Biochemist: The target is an EthD domain-containing protein from Pseudomonadota: MLKMTMLVRRLPSLDHDEFDRYWREAHGPLVTRLALPLRIRRYVQTTVDAGDPVQDALRQARGTLAVDFDGLGELWWDSLDDYRAVRSTPEGLAAVAEVTADERRFVDLSRSCLWFGIERPMIG

The starting minibinder is: MSEELAEAISGFSPEEQTMIVEFLQILWQKAKDEGASTPEEIEQAHEDITEPAVVLLEIIANENGLNASEYAEEIQELAEEIVKAFFEEYVYN

The two are predicted to dock like this:
């Protein structure tokens, strides 16, 4: 399966709770309603749990940087060909355009990034 | 298709013109299915459809080798013109 991961940073006009609510309650349902024309097989949102003392201790013990983004969006397609096929129909293009327009309402796209990945399941 | 809509999309290839019109018909049909019927609801649908229309024109520009971000104002104005002409032909007429 093809996986796309998006590291998300919120618009400067939103605090983290406003961002999380819009993502969960507006954007998530929109993507879910459009999953068929988008050919999305799975969609997962992961928010940052700021202020967790176990997480802070782990970060310090491992010497990693503090998290400076707001979440990860993860999406799966059956293949790159299925991903590309979305753009070959008006229904698919309409769905892409709607989701992209909605992202601009809460995501700072110029400070976010996305990439295709290959999963290597090690456990599970 | 009206002369006004045909003129607004005349700069696109015939295949792109068809895609633009079908795209708008799909979004308008969805608005009708969701109950847009009063003048206020129809005007809201017009505004709601314009945002993804901008994205569609950005996609087309990028596929033609342009950097859509360099043409943001032109794309916005063209999307507004196209959606307005579409509504005059298929919605308000």
């Amino acid at each position: 399966m093809l996986k796309m991961t998006m590291l998300v940073r919120r618009l400067p006009s939103l605090d983290h709770d406003e961002f999380d609510r819009y993502w969960r309650e507006a954007h998530g349902p929109l993507v879910t309603r459009l999953a068929l024309p988008l050919r999305i097989r799975r969609y997962v949102q992961t928010t940052v749990d700021a202020g967790d003392p176990v997480q802070d201790a782990l970060r310090q013990a491992r010497g990693t940087l503090a998290v400076d983004f707001d979440g990860l969006g993860e999406l799966w397609w059956d293949s790159l060909d299925d991903y590309r096929a979305v753009r070959s129909t008006p229904e698919g293009l309409a769905a892409v355009a709607e989701v992209t327009a909605d992202e601009r309402r809460f995501v700072d796209l110029s400070r976010s990034c996305l990439w295709f990945g290959i999963e290597r399941p090690m456990i599970g | 298709m009206s002369e006004e809509l045909a003129e607004a999309i005349s700069g696109f290839s015939p295949e792109e013109q068809t895609m633009i019109v079908e795209f708008l018909q799909i979004l308008w049909q969805k608005a009708k299915d969701e109950g847009a019927s009063t003048p206020e609801e129809i005007e809201q649908a017009h505004e709601d459809i314009t945002e993804p229309a901008v994205v569609l024109l950005e996609i087309i520009a990028n596929e033609n080798g342009l950097n859509a971000s360099e043409y943001a104002e032109e794309i916005q104005e063209l999307a507004e013109e196209i959606v307005k002409a579409f509504f005059e032909e298929y919605v308000y007429n």

Structural biologist: All the structures and effects here are computed predictions, judged at the binding interface, rather than measurements.

Biochemist: The first step is Leu27Tyr, in the binder's second helix, where leucine rests against the target's Ala94 and Glu98. Does it reduce predicted affinity?

Structural biologist: Yes, affinity seems to fall sharply. Tyrosine only grazes Glu98, and the binder's Phe23 loses the target's Leu93. The ring is probably too bulky here, so the starting design remains our template.

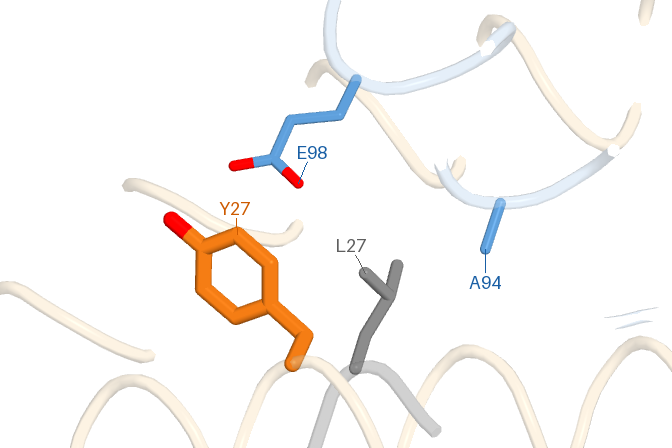
Leu27Tyr beside target Ala94 and Glu98, with the old side chain gray, the new one orange and target residues blue. Only one of the repeated predictions is pictured each time, with dashes for its possible hydrogen bonds; the discussion ignores those that don't recur across predictions.

Biochemist: Glu58, in the binder's third helix, forms a salt bridge with the target's Arg104. Would Glu58Phe change predicted binding?

Structural biologist: Yes, it is much weaker. The model cannot place this binder reliably, so the reason is uncertain, though phenylalanine has no charge to pair with arginine.

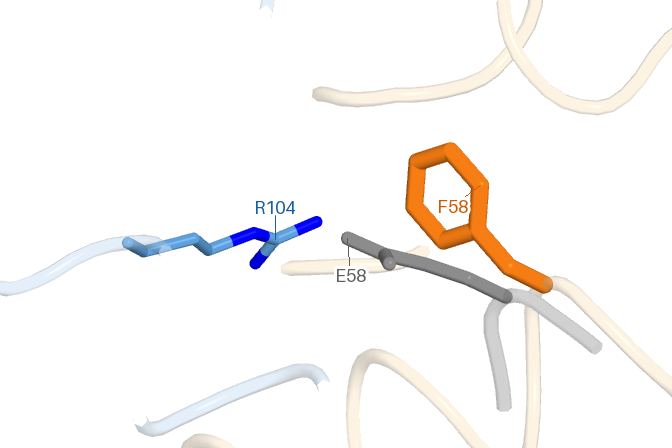
Glu58Phe with target Arg104.

Biochemist: Ile26, in the binder's second helix, touches the target's Pro90 and Glu91. Rate Ile26Val as positive, negative or null for predicted affinity.

Structural biologist: Positive, most likely. Valine keeps those contacts and adds the target's Ala94. Being a methyl group smaller but still branched, it may let the helices settle closer. Val26 joins the template.

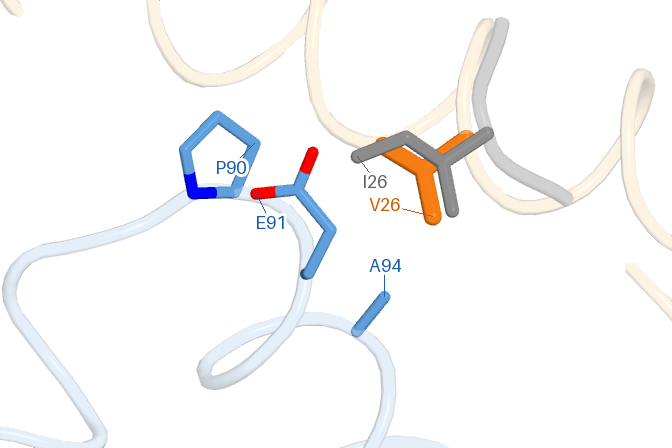
Ile26Val with target Pro90, Glu91 and Ala94.

Biochemist: That valine now meets Pro90, Glu91 and Ala94 on the target. Following Val26Ala, how does the binder compare with the template?

Structural biologist: It is predicted to bind far worse. Alanine makes no lasting contact, and the binder's Glu22, Phe23 and Leu27 each lose a partner. Its Lys30 also nears the target's like-charged Arg33. Alanine seems too small to hold the helix in position.

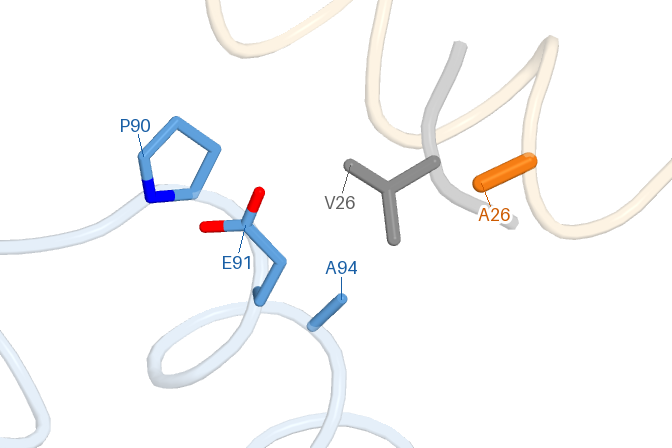
Val26Ala with target Pro90, Glu91 and Ala94.

Biochemist: A turn earlier, the binder's Glu22 lies against the target's Pro90. Does Glu22His lower the expected affinity?

Structural biologist: Yes, it seems to drop steeply. Histidine still touches Pro90, so the contacts don't explain the loss.

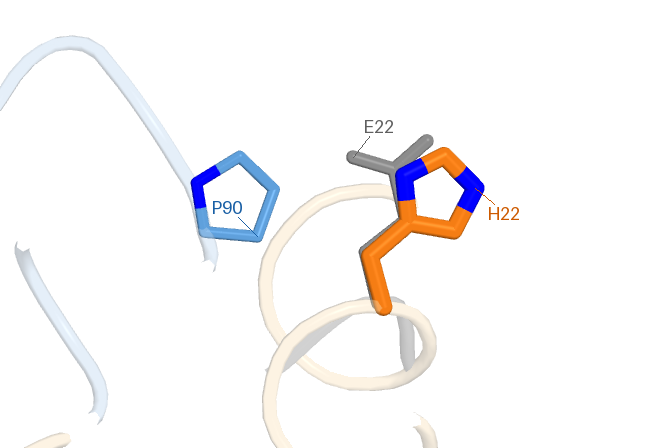
Glu22His with target Pro90.

Biochemist: Trp28, also in the binder's second helix, has no consistent contact with the target. Would Trp28Tyr make any difference to binding?

Structural biologist: Yes, the prediction is weaker. Tyrosine stays off the target too, although the binder's Pro52 picks up the target's Ala101. The effect is presumably indirect, perhaps through the binder's own core.

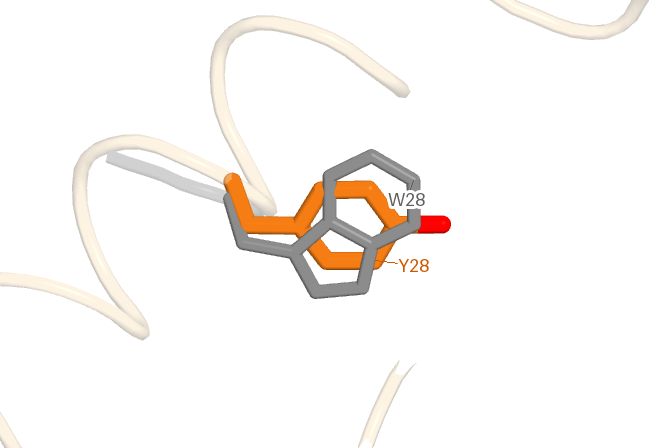
Trp28Tyr, with no target residue near enough to draw.

Biochemist: Back to the binder's Glu22, against the target's Pro90. How would you rate Glu22Lys?

Structural biologist: Most likely positive for predicted affinity. Lysine keeps Pro90, and the binder's Met19 gains the target's Thr89. A flexible, positive side chain may suit the neighborhood of the target's Glu91, though no salt bridge appears. Given histidine's result, simply removing the acid isn't enough. Lys22 is carried forward.

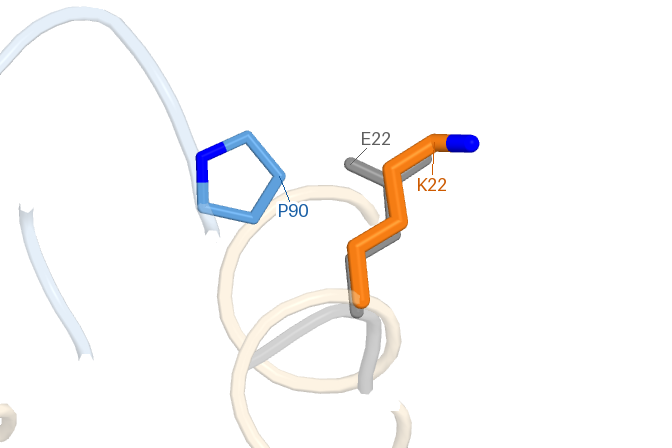
Glu22Lys with target Pro90.

Biochemist: The binder's Val26 still sits against the target's Pro90, Glu91 and Ala94. After Val26Leu, how does binding compare?

Structural biologist: It is modelled as far worse than the template's. Leucine retains only Glu91, while the binder's Phe23 loses the target's Leu93 and its Leu27 loses Ala94. Leucine branches farther from the backbone, which may hold the helices apart.

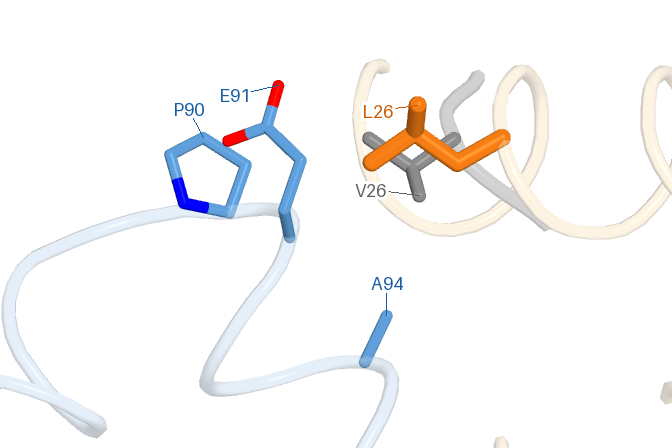
Val26Leu with target Pro90, Glu91 and Ala94.

Biochemist: Does Leu27Met, replacing the binder's leucine against target Ala94 and Glu98, reduce affinity?

Structural biologist: Yes, predicted affinity decreases. Methionine holds Ala94 but lets go of Glu98. It is similarly hydrophobic, but its unbranched chain probably fills the space less well.

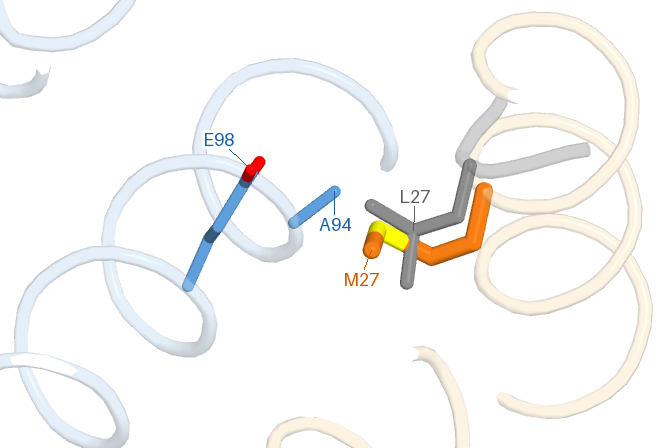
Leu27Met with target Ala94 and Glu98.

Biochemist: Phe23, in the binder's second helix, covers the target's Leu93, Ala94 and Ala97. Would Phe23Tyr bind any differently?

Structural biologist: Yes, far more weakly in the prediction, and no dependable arrangement of the complex emerges. My guess is that the added hydroxyl lacks room or a hydrogen-bond partner on this nonpolar patch.

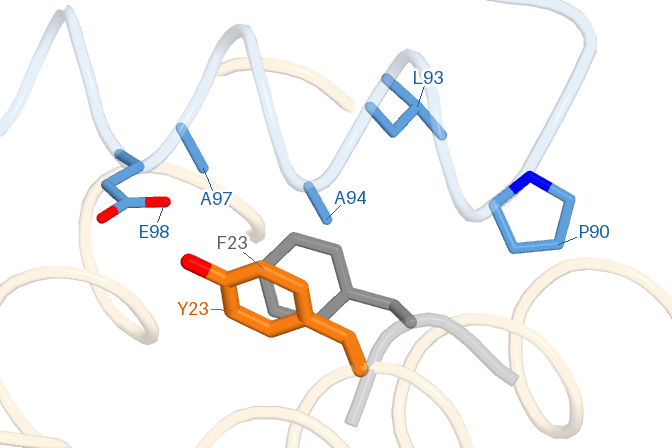
Phe23Tyr with target Pro90, Leu93, Ala94, Ala97 and Glu98.

Biochemist: Rate Val26Thr, again at the binder's contact with target Pro90, Glu91 and Ala94.

Structural biologist: Most likely strongly negative for computed affinity. Threonine doesn't stay in touch with the target, and the binder's Met19, Phe23 and Leu27 each lose a contact. It has nearly valine's shape, with a hydroxyl replacing a methyl, so hydrophobicity appears to matter as well as size.

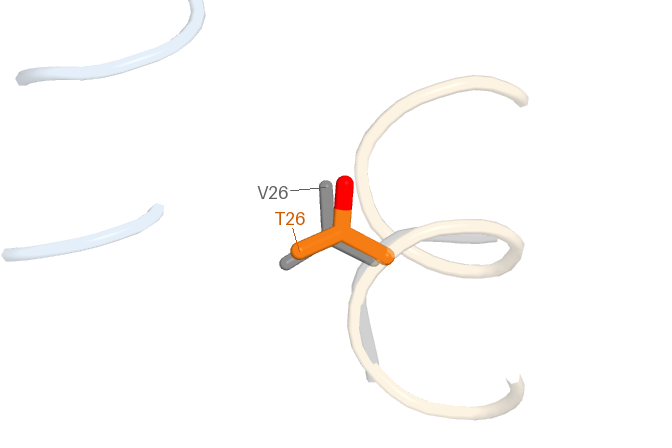
Val26Thr, with the old binder laid onto the new pose and no target residue close enough to draw.

Biochemist: Leu27Tyr comes up again, now alongside Lys22 and Val26, replacing the leucine against target Ala94 and Glu98. How does it compare with this template?

Structural biologist: It is expected to bind far worse. Tyrosine meets Glu98 but not Ala94, the binder's Met19, Phe23 and Val26 lose contacts, and its Lys30 approaches the target's Arg33. The ring seems to displace the helix in this background too.

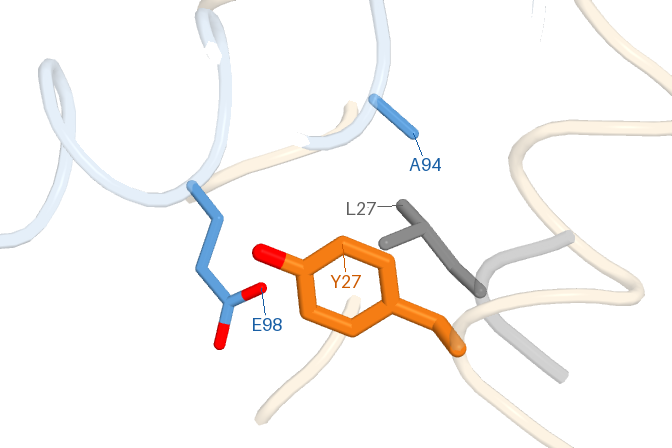
Leu27Tyr with target Ala94 and Glu98.

Biochemist: Does Val26Tyr, where the binder's valine meets target Pro90, Glu91 and Ala94, cost any affinity?

Structural biologist: Yes, the predicted drop is large. Tyrosine forms no persistent contact with the target, probably because a site suited to valine cannot accommodate a ring.

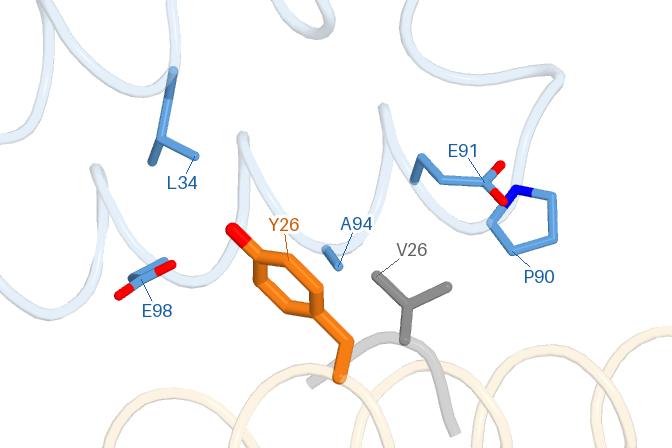
Val26Tyr with target Leu34, Pro90, Glu91, Ala94 and Glu98.

Biochemist: In the binder's third helix, Glu51 makes a salt bridge with the target's Arg105. Would Glu51Met alter binding?

Structural biologist: Yes, it is predicted to weaken. The salt bridge disappears, and methionine just brushes the target's Ala101, apparently too little to replace the charge pair.

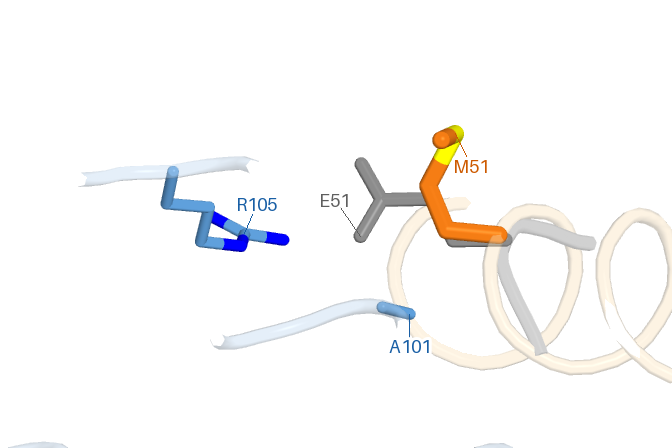
Glu51Met with target Ala101 and Arg105.

Biochemist: The binder's Glu58 is paired with the target's Arg104. Is Glu58Thr positive, negative or null?

Structural biologist: Most likely very negative for predicted affinity. Threonine hardly reaches Arg104, and the binder's Leu56 loses the target's Leu93. With phenylalanine also faring badly, this position probably needs glutamate's charge and reach.

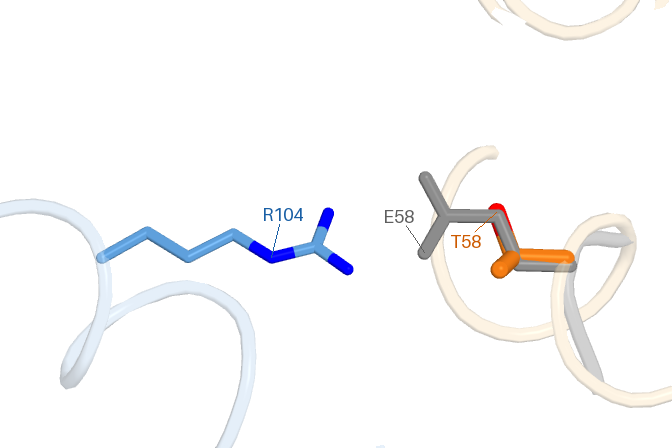
Glu58Thr with target Arg104.

Biochemist: Following Leu27His, which replaces the leucine against target Ala94 and Glu98, where does the binder stand?

Structural biologist: Its modelled binding is far worse than the template's. Histidine touches only Glu98, and the binder's Val26 comes away from the target entirely. Like tyrosine, this rigid, more polar side chain seems a poor match for Ala94.

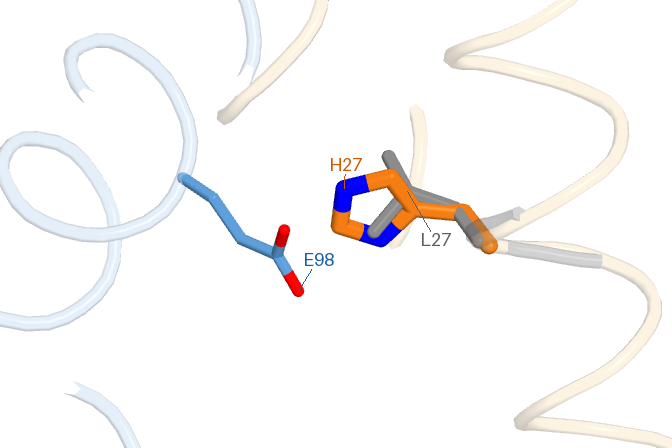
Leu27His with target Glu98, the old binder laid onto the new pose.

Biochemist: Val21, in the binder's second helix, doesn't regularly touch the target. Does Val21Met reduce affinity?

Structural biologist: Yes, computed affinity seems to decrease. Methionine doesn't engage the target either, and the contacts offer no explanation.

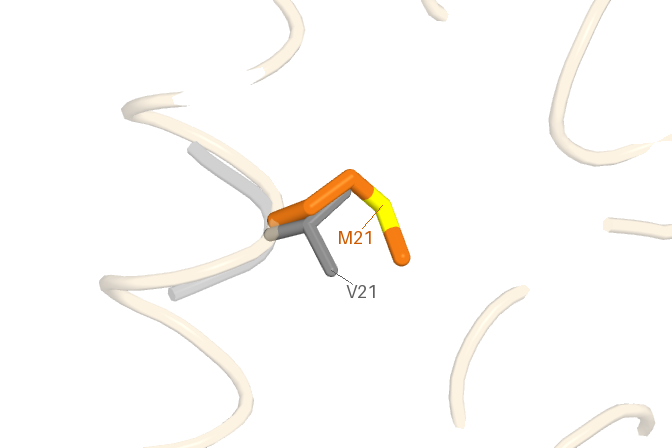
Val21Met, with no target residue near enough to draw.

Biochemist: Pro52, in the binder's third helix, rests on the target's Ala97 and Glu98. Would Pro52Tyr bind differently from the template?

Structural biologist: Yes, more strongly, by prediction. Tyrosine keeps both and extends to the target's Ala101, which the binder's Glu51 now also touches while its Val55 lets go. The broad ring probably covers the flat surface left by these alanines, and removing proline may help the helix. Tyr52 enters the template.

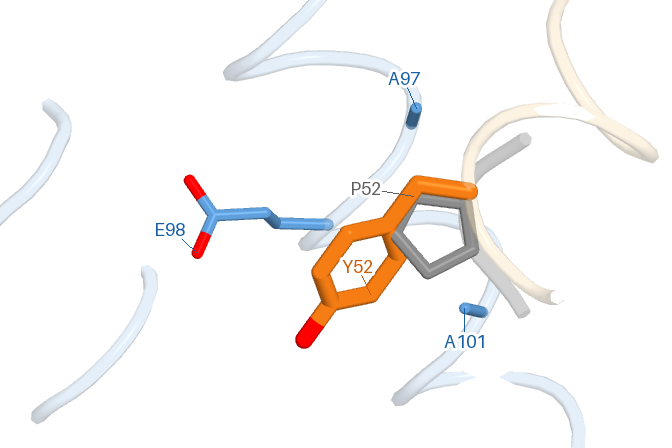
Pro52Tyr with target Ala97, Glu98 and Ala101.

Biochemist: That tyrosine spans the target's Ala97, Glu98 and Ala101. Rate Tyr52Val.

Structural biologist: Most likely strongly negative for predicted affinity. Valine keeps Ala97 and Glu98, but Ala101 passes from the binder's positions 51 and 52 back to Val55. This suggests that the ring itself contributes, beyond the removal of proline.

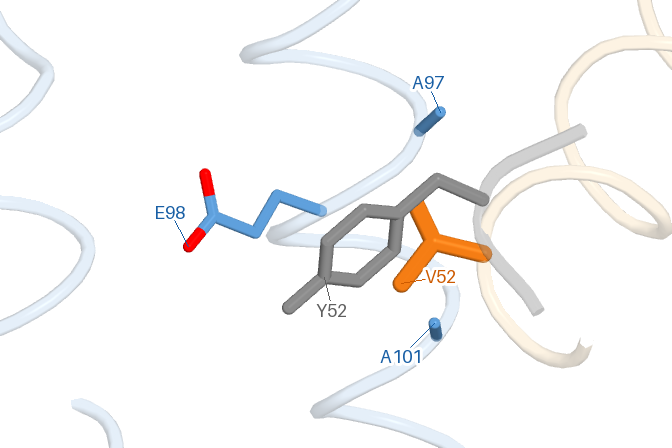
Tyr52Val with target Ala97, Glu98 and Ala101.

Biochemist: Which design is best overall?

Structural biologist: The one carrying Glu22Lys/Ile26Val/Pro52Tyr. It is predicted to bind far better than the starting design, with a confidently modelled interface. Its sequence is: MSEELAEAISGFSPEEQTMIVKFLQVLWQKAKDEGASTPEEIEQAHEDITEYAVVLLEIIANENGLNASEYAEEIQELAEEIVKAFFEEYVYN

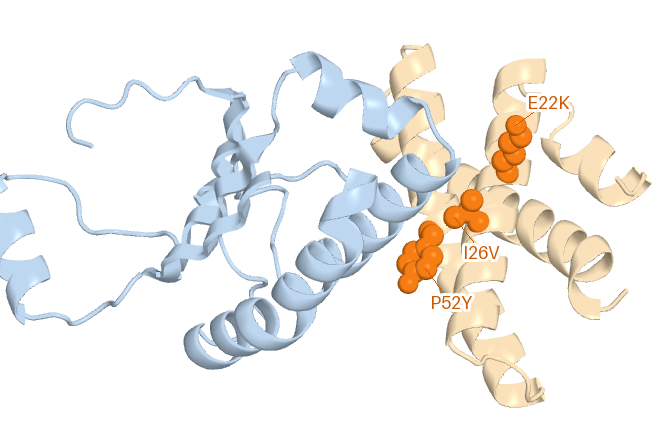
The final complex, with the target pale blue, the binder pale orange and the side chains that differ from the start as orange spheres.

Biochemist: What does this target want from a binder?

Structural biologist: The predictions favor closely fitted nonpolar side chains along the target helix from Pro90 to Ala101. On the binder's second helix, that means phenylalanine at 23 over Leu93, Ala94 and Ala97, valine at 26 against Pro90 and Glu91, and leucine at 27 against Ala94 and Glu98. The third helix does best with a broad tyrosine at 52 reaching Ala101. The binder's Met19, Val55 and Leu56 complete the surface, though no edit tests them.

Around that patch, the predictions favor keeping the binder's Glu51 and Glu58 paired with the target's Arg105 and Arg104, and placing lysine at 22 beside Pro90. The binder's Lys30, also untested, pairs with the target's Glu98.

They argue against a hydroxyl at 23 or 26, anything larger or smaller than valine at 26, rings or methionine at 27, histidine at 22, valine at 52, and neutral replacements for either bridging glutamate. Even away from the interface, they favor leaving the binder's Val21 and Trp28 in place.